# Mutating an antibody against an N4 gp14-like protein

The target was an N4 gp14-like protein, or possibly one domain of it. The site comprised the end of a helix, the loop following it and two neighboring loops.

Target sequence: METNHMVFVFGSNNAGIHGAGAALYARNNKGAEMGVGEGPTGMSYALPTKYRAHGGRLVTCHISDVAKAVQRFMDFAKEHSYMSFQVTRIGCGLAGFHDSDIAPLFQAAPDNCYFSEAWKPWLKPTAKYWGNE

Starting antibody Fv: VH: DVQLQESGPSLVKPSQTLSLTCSVTGDSSTDTEYSWIRKFPGNRLEYMGFVYGKTFKLYNPSLKSRISITRDTSKNQYYLDLNSVTTEDTATYYCANRPRIYWGQGTLVTVSA VL: DIVLTQSPATLSVTPGNSVSLSCRASQSISNKLHWYQQKSHESPRLLIKYASELASGIPSRFSGSGSGTDFTLSINSVETEDFGMYFCQQVGQFPLTFGGGTKLEIK

This is the structural model for those sequences.
């Protein structure tokens, strides 16, 4: 499936330091903006899975905080149904979550969200997919 | 509980820029998006565009390069600028928020020589 | 752009009776339609989200139905405070568009 028209949803840190992984890709290719750790910029949506602790370290969020951020994303997607969202395997890279931890959080996603086929075991039969990634 | 209030000049001359302010008061912590909508004489409504969060914006293509929607988070204010107006831009202008979808009271702007 | 056609343009009703207002889309928008009420000299008020979801604080005499291209707002037992303008809005395609409105007036 072609994804060039979709908003690229990526795992971020709350400080918007888009320096590696999907965040760096989004900054270089999808209009993600430094300093914006959550929400849409350009053709991207930052979904925080890490936070900047005292002392500047990036620390993986507790799963309950990730769930809240996922809900905020799904609310945004519902309110902008004329957009399409390419949801990456959020948090399953540098943040260290397993697919089984994160994918179930998206079960109630609106119909304009497209997922990696790797998440199929945890999503509804009606879910849509942008590819194998 | 949140209130939205539009303000600005009620009369603008053709070719000038129409500039309006939406002032937001009360508990607005859950509302991240602000839109401008206008109602022409005869009750036709037009969605003009929105700003979401810090920098994200989307405008009605019919208004193209004439429209700008901006914000000042320190004042909790949102602004509409519409360039090169004509008499066809005469309308009541509203701001509205999302996700709760409250509208301001509206302000009538007349474009006349 | 998606054109929304509301009918009738004006609907006269005696309080206590029930009415239905129609909104028709020029192409399918699934359930992506909102309904608003605007009384004289007031701000528009959201009634129904996504064709059938009653907005917070709206009396249960209001209901919405339909999907695709044909949508209905129903008011069971109209009350005197219900008179005014009613607009539909589609939120399925940008730019978002509104219907021309139905005026609900006392018979």
């Amino acid at each position: 499936m072609e994804t060039n028209h979709m908003v690229f949803v990526f795992g971020s840190n709350n400080a918007g330091i888009h320096g590696a992984g999907a965040a760096l890709y989004a900054r270089n290719n999808k209009g993600a903006e430094m300093g914006v750790g959550e929400g849409p910029t350009g053709m991207s949506y930052a979904l925080p899975t890490k936070y900047r602790a005292h002392g500047g370290r990036l620390v993986t969020c507790h799963i309950s905080d990730v769930a809240k951020a996922v809900q905020r994303f799904m609310d945004f997607a519902k309110e902008h149904s004329y957009m399409s969202f390419q949801v990456t395997r959020i948090g399953c890279g540098l943040a260290g979550f397993h697919d089984s931890d994160i994918a179930p959080l998206f079960q109630a996603a609106p119909d304009n969200c497209y997922f990696s086929e790797a998440w199929k075991p945890w999503l509804k039969p009606t879910a849509k997919y942008w590819g194998n990634e | 509980d949140v209130q939205l209030q539009e303000s600005g000049p009620s009369l603008v001359k053709p070719s000038q820029t129409l500039s309006l302010t939406c002032s937001v008061t009360g508990d607005s912590s859950t509302d991240t998006e602000y839109s401008w909508i206008r109602k022409f004489p005869g009750n036709r409504l037009e969605y003009m565009g929105f700003v979401y969060g810090k920098t994200f914006k989307l405008y009605n293509p019919s208004l193209k390069s004439r429209i700008s929607i901006t914000r000042d988070t320190s004042k909790n204010q949102y602004y509409l600028d519409l360039n090169s107006v004509t008499t066809e831009d005469t309308a009541t202008y509203y701001c509205a928020n999302r996700p709760r979808i409250y509208w301001g009271q509206g302000t009538l702007v007349t474009v006349s020589a | 752009d998606i054109v929304l056609t509301q009918s009738p343009a004006t609907l006269s009703v005696t309080p206590g009776n029930s009415v239905s207002l129609s909104c028709r889309a020029s192409q399918s928008i699934s359930n992506k339609l909102h309904w608003y009420q605007q009384k004289s000299h007031e701000s528009p008020r959201l009634l129904i989200k996504y064709a059938s979801e009653l907005a917070s604080g709206i009396p249960s005499r209001f209901s919405g139905s339909g999907s695709g291209t044909d949508f209905t707002l129903s008011i069971n037992s109209v009350e005197t405070e219900d008179f005014g303008m009613y607009f539909c809005q589609q939120v399925g395609q940008f730019p978002l568009t509104f219907g021309g409105g139905t005026k609900l007036e006392i018979k």

Numbering runs sequentially along each chain. Target F76, K78 and E79 lay in the helix, H80 through M83 in the following loop, and P40 and D111 in the neighboring loops. All structures and outcomes here were computed rather than measured.

## Heavy-chain E33R and light-chain V91P

E33 in CDR-H1 hydrogen-bonded to target H80 and rested against it, while V91 in CDR-L3 made a backbone hydrogen bond to target S81. With both mutations, predicted binding was far poorer than for the starting design, which remained the current lead.

P91 kept its bond, but R33 bonded to target Y82 instead, and light-chain K49 lost its salt bridge to target E79. Arginine may have been too long to fit beside H80.

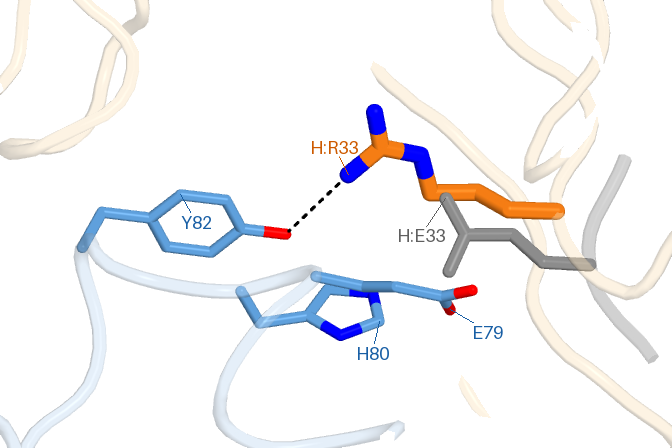
Heavy-chain E33R with target E79, H80 and Y82, showing the old side chain in gray, the new in orange and target residues in blue. Each close-up shows one of several predicted models, with close polar atoms joined by dashes; a bond that most other predictions lack is treated as absent in the text.

## Heavy-chain F50L and light-chain G92N

F50 in CDR-H2 lay against target H80, and G92 in CDR-L3 grazed target S81 and Y82. This pair sharply reduced predicted binding.

L50 moved to target Y82 and M83, light-chain F94 lost Y82, and N92 stayed peripheral. A flat ring may suit the histidine better than a branched side chain does.

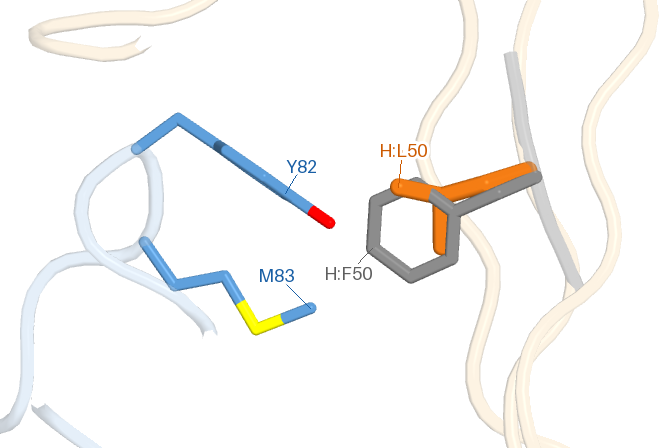
Heavy-chain F50L with target Y82 and M83, the old binder overlaid on the new pose.

## Heavy-chain F56V and light-chain K49R

F56 in CDR-H2 covered target P40 and M83, while framework K49 paired with target E79. Predicted affinity fell far below the current lead's.

No reliable pose emerged. Arginine preserves the charge, so shrinking the hydrophobic ring seemed the likelier cause.

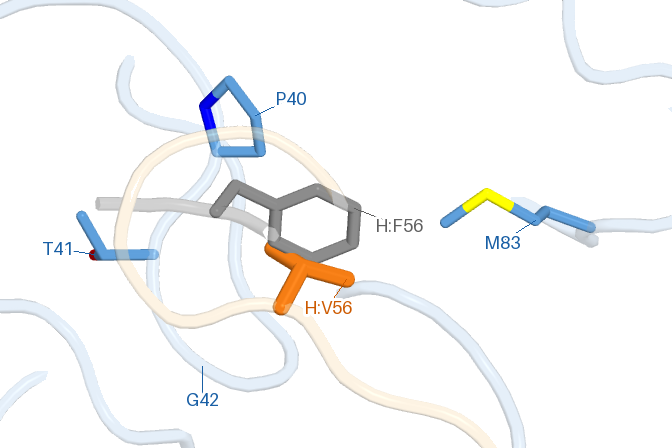
Heavy-chain F56V with target P40, T41, G42 and M83.

## Light-chain K49R and L96I

K49 formed the salt bridge to target E79, and L96 in CDR-L3 touched target Y82. The computed verdict was roughly neutral, and neither mutation was kept.

Both conservative replacements preserved their contacts. That tolerance of K49R pointed further toward F56V as the previous mutant's problem.

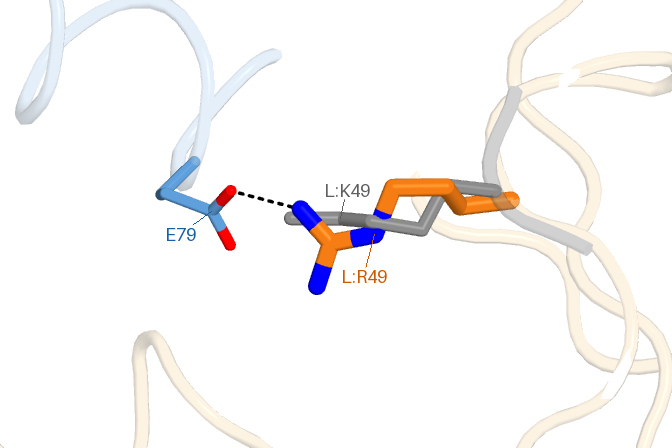
Light-chain K49R with target E79.

## Heavy-chain T55S and L58G

In CDR-H2, T55 touched and hydrogen-bonded to the target's E33, while L58 leaned on target Y82. Predicted binding worsened greatly.

The mutant could not be placed confidently. Glycine may have both uncovered the tyrosine and loosened the loop.

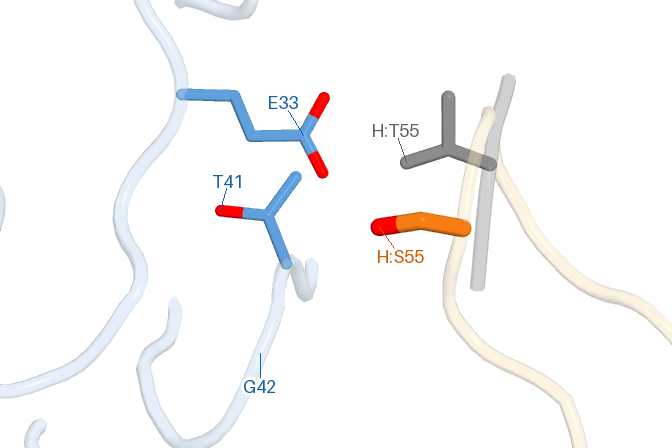
Heavy-chain T55S, overlaid on the earlier pose, with target E33, T41 and G42.

## Heavy-chain F50L and Y52T

F50 met target H80, and its CDR-H2 neighbor Y52 spanned target P40 and F76. This mutant's modelled binding was far weaker than the current lead's.

L50 again left H80 for Y82, and T52 reached only F76. New CDR-H3 contacts with target E79 apparently could not replace two aromatic rings.

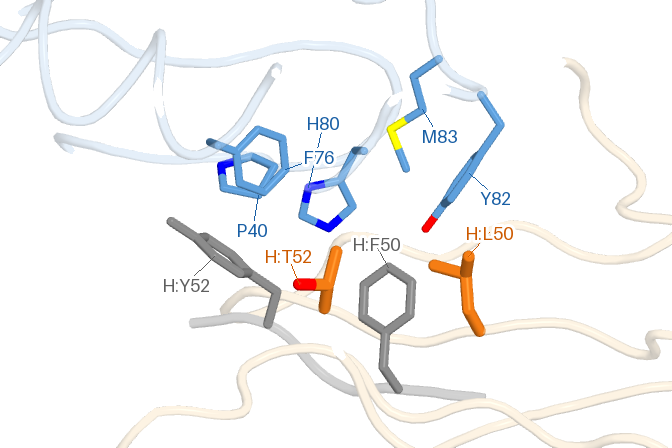
Heavy-chain Y52T and F50L with target P40, F76, H80, Y82 and M83.

## Heavy-chain Y52T and L58E

Y52 covered target P40 and F76, and L58 contacted target Y82. With these replacements, binding was expected to be much poorer.

The pose was uncertain, but a small polar residue and an acid probably made poor partners for this largely hydrophobic surface.

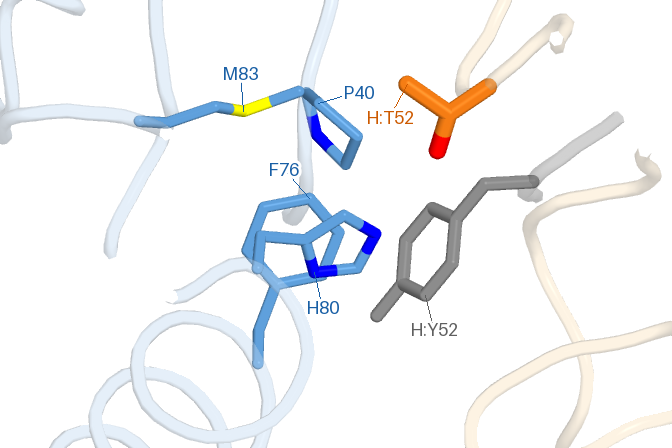
Heavy-chain Y52T with target P40, F76, H80 and M83.

## Heavy-chain F50P and R98V

F50 pressed against target H80, while R98 in CDR-H3 only brushed target E79, H80 and Y82. The mutations cut predicted binding severely.

There was no dependable pose to inspect. Proline could have distorted the backbone besides removing the ring, though R98V may also have contributed.

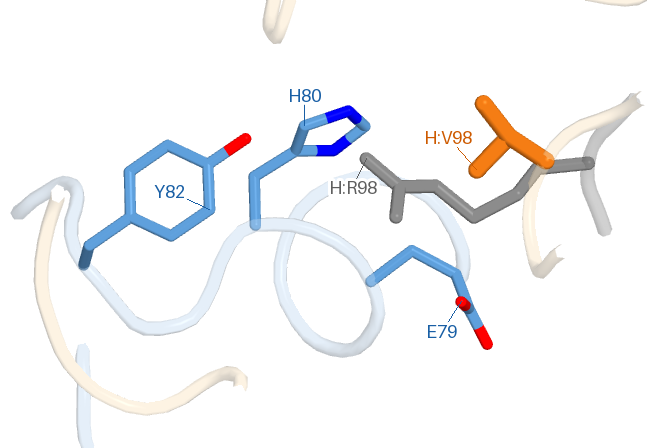
Heavy-chain R98V, overlaid on the earlier pose, with target E79, H80 and Y82.

## Heavy-chain E33P and R98E

Heavy-chain E33 bonded to target H80, and R98 sat at the edge of target E79, H80 and Y82. Computed affinity stood far below the current lead's.

The binding geometry was unresolved. Proline's side chain cannot hydrogen-bond, and the new glutamate may have repelled E79.

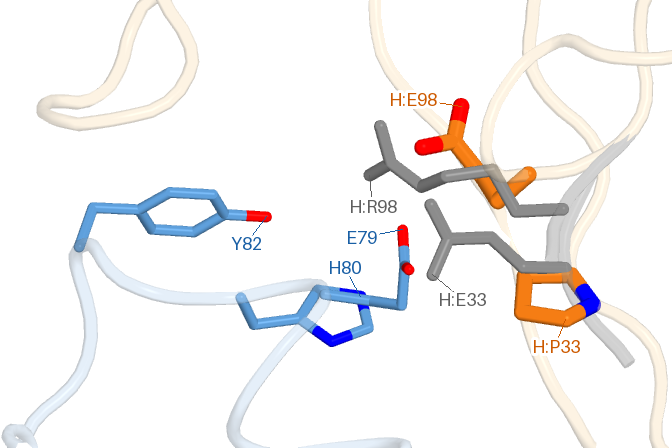
Heavy-chain R98E and E33P, overlaid on the earlier pose, with target E79, H80 and Y82.

## Heavy-chain F56N and light-chain G92N

F56 rested on target P40 and M83, while G92 skimmed target S81 and Y82. The predicted verdict was a loss.

N56 instead touched target T41 and bonded to the G42 backbone. N92 added little, and light-chain F94 lost Y82, as in the other G92N mutant. The polar contact seemed a poor trade for hydrophobic packing.

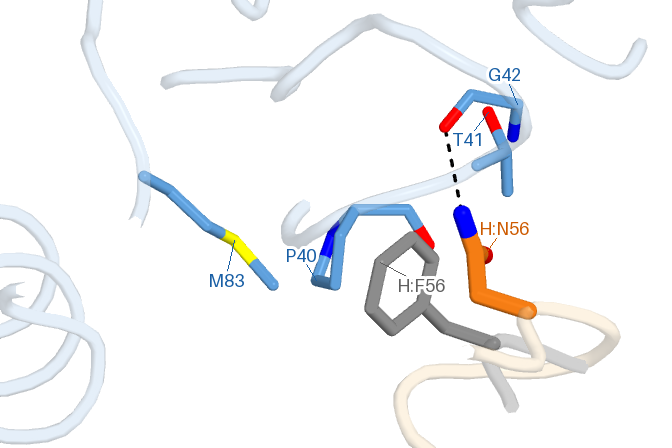
Heavy-chain F56N with target P40, T41, G42 and M83.

## Heavy-chain Y52M and light-chain F94L

Y52 lay across target P40 and F76, and F94 in CDR-L3 met target Y82. Modelled binding worsened sharply.

Both replacements kept those contacts, and M52 added target H80 and M83. However, heavy-chain F50 lost H80 and heavy-chain F56 lost P40, suggesting that the extra reach came at the neighboring rings' expense.

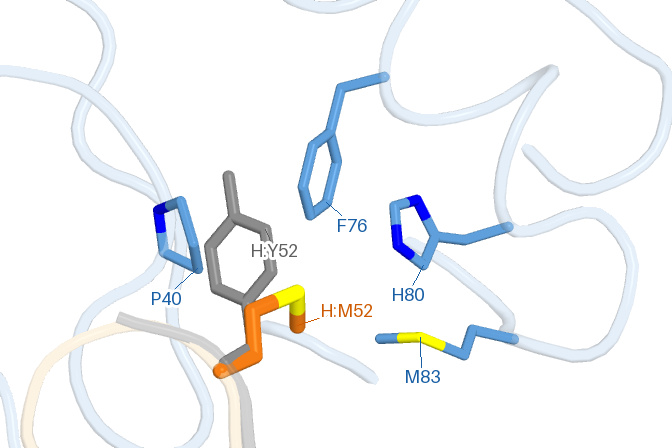
Heavy-chain Y52M with target P40, F76, H80 and M83, the old binder overlaid on the new pose.

## Heavy-chain L58D and light-chain G92D

L58 sat against target Y82, with G92 lightly touching target S81 and Y82. This mutant was predicted to bind far more weakly than the current lead.

No convincing pose was found. Burying two carboxylates near the tyrosine would probably be costly.

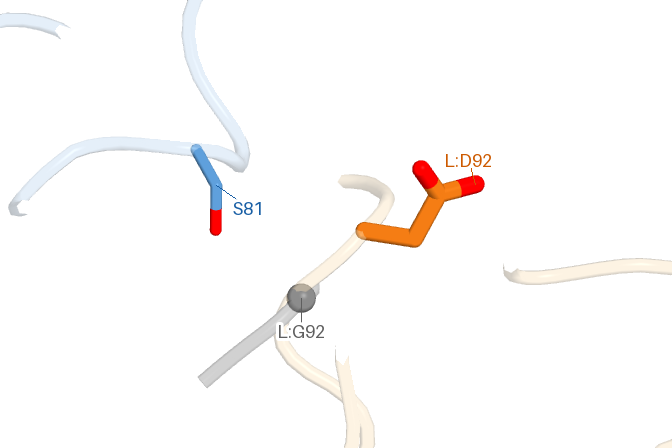
Light-chain G92D with target S81.

## Heavy-chain Y52A and light-chain K32S

Y52 contacted target P40 and F76, while K32 in CDR-L1 touched target S81 and formed a salt bridge with target D111. With both shortened, predicted binding was poorer.

A52 scarcely reached its partners, and S32 hydrogen-bonded to S81 but had no salt bridge. Either loss could have been responsible.

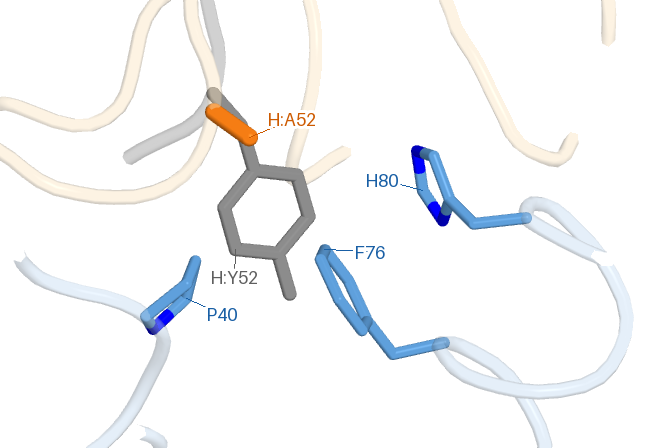
Heavy-chain Y52A with target P40, F76 and H80.

## Heavy-chain P99A and light-chain L96I

P99 in CDR-H3 had no lasting target contact, while L96 touched target Y82. The pair improved predicted binding, and this mutant became the current lead.

A99 grazed target E79, I96 retained Y82, and light-chain V91 gained a backbone-to-backbone hydrogen bond with Y82, although light-chain K49 lost its salt bridge. Removing proline may have let CDR-H3 settle better. L96I had appeared in a neutral pair, which hinted at P99A without isolating it.

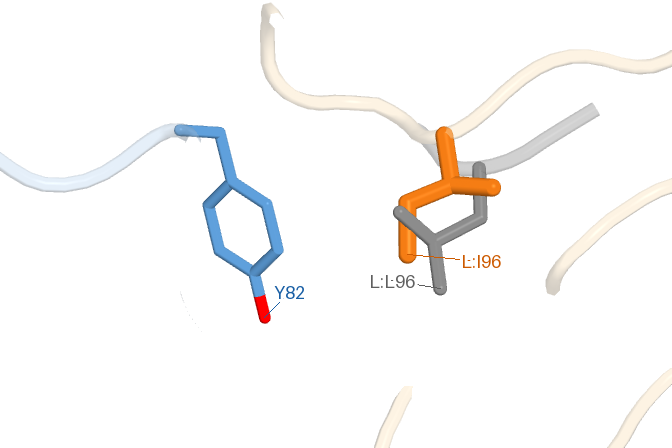
Light-chain L96I with target Y82.

## Heavy-chain E33S and light-chain I96P

Heavy-chain E33 still bonded to target H80, and the new I96 rested on target Y82. Predicted affinity rose above the current lead's, so both mutations were carried forward.

S33 kept the H80 bond and added a backbone bond to target E79, which also gained hydrogen bonds from heavy-chain T32 and the A99 backbone. P96 hardly reached Y82, but heavy-chain F50 now packed there. Replacing an acid with a small neutral residue plausibly let E79 approach, though the two mutations were not separated.

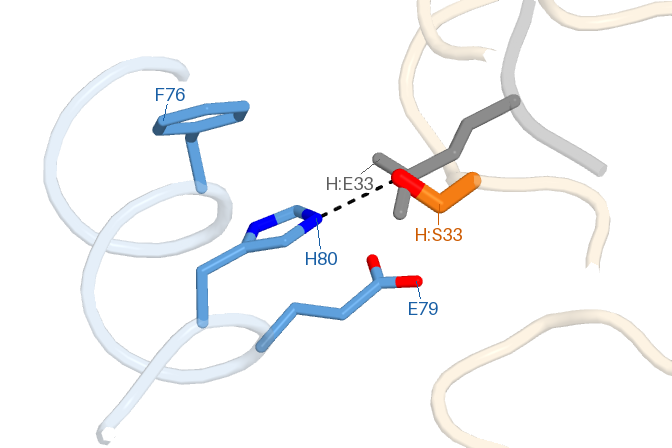
Heavy-chain E33S with target F76, E79 and H80.

## Heavy-chain I101G and light-chain S52T

Neither I101 in CDR-H3 nor S52 in CDR-L2 touched the target consistently. The computed verdict was a loss, and the current lead stayed.

The replacements made no steady contact either. Heavy-chain S33 gained a bond to target E79 and light-chain P96 packed against target Y82, but heavy-chain A99 lost its backbone bond to E79. Glycine may have made CDR-H3 too flexible.

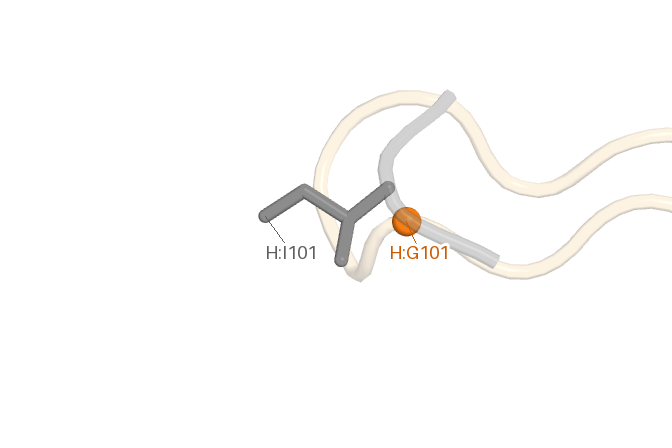
Heavy-chain I101G, with no target residue near enough to draw.

## The design with heavy-chain E33S and P99A and light-chain L96P

The best design carried these three changes, with light-chain position 96 passing through isoleucine. It had a confidently modelled interface and was predicted to bind better than the start.

Final sequence: VH: DVQLQESGPSLVKPSQTLSLTCSVTGDSSTDTSYSWIRKFPGNRLEYMGFVYGKTFKLYNPSLKSRISITRDTSKNQYYLDLNSVTTEDTATYYCANRARIYWGQGTLVTVSA VL: DIVLTQSPATLSVTPGNSVSLSCRASQSISNKLHWYQQKSHESPRLLIKYASELASGIPSRFSGSGSGTDFTLSINSVETEDFGMYFCQQVGQFPPTFGGGTKLEIK

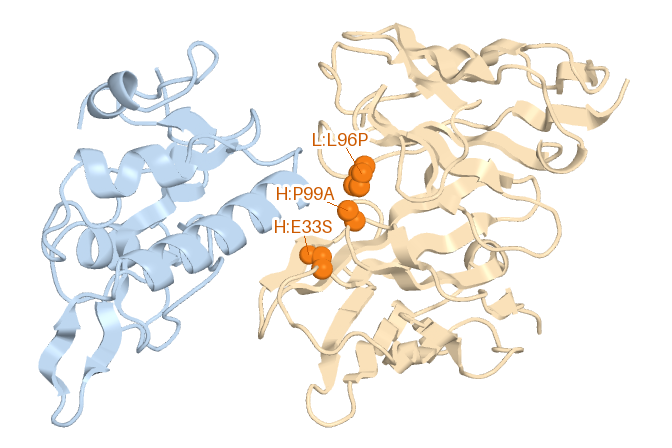
The final complex, with the target pale blue, the binder pale orange and side chains differing from the start as orange spheres.

## What this target wants

Because mutations came in pairs, preferences at single positions remain inferences. The predictions favored aromatic rings at heavy-chain F50 against target H80 and Y82, heavy-chain Y52 against P40 and F76, heavy-chain F56 against P40 and M83, and light-chain F94 against Y82.

Around target E79 and H80, they favored a small, neutral hydrogen-bonding residue at heavy-chain 33 and alanine over proline at heavy-chain 99, joining heavy-chain T32 in bonding to E79. The best design also kept light-chain K32 paired with target D111, light-chain Y50 bonded to the target's K78 backbone, and the light-chain V91 backbone bonded to target S81 and Y82. The light-chain K49 salt bridge appeared dispensable, and light-chain 96 accepted several nonpolar residues.

The predictions disfavored replacing the aromatic rings, putting glycine or an acid at heavy-chain 58, and adding acids near target E79 or Y82. They also suggested caution with glycine in CDR-H3, even at a position that did not touch the target.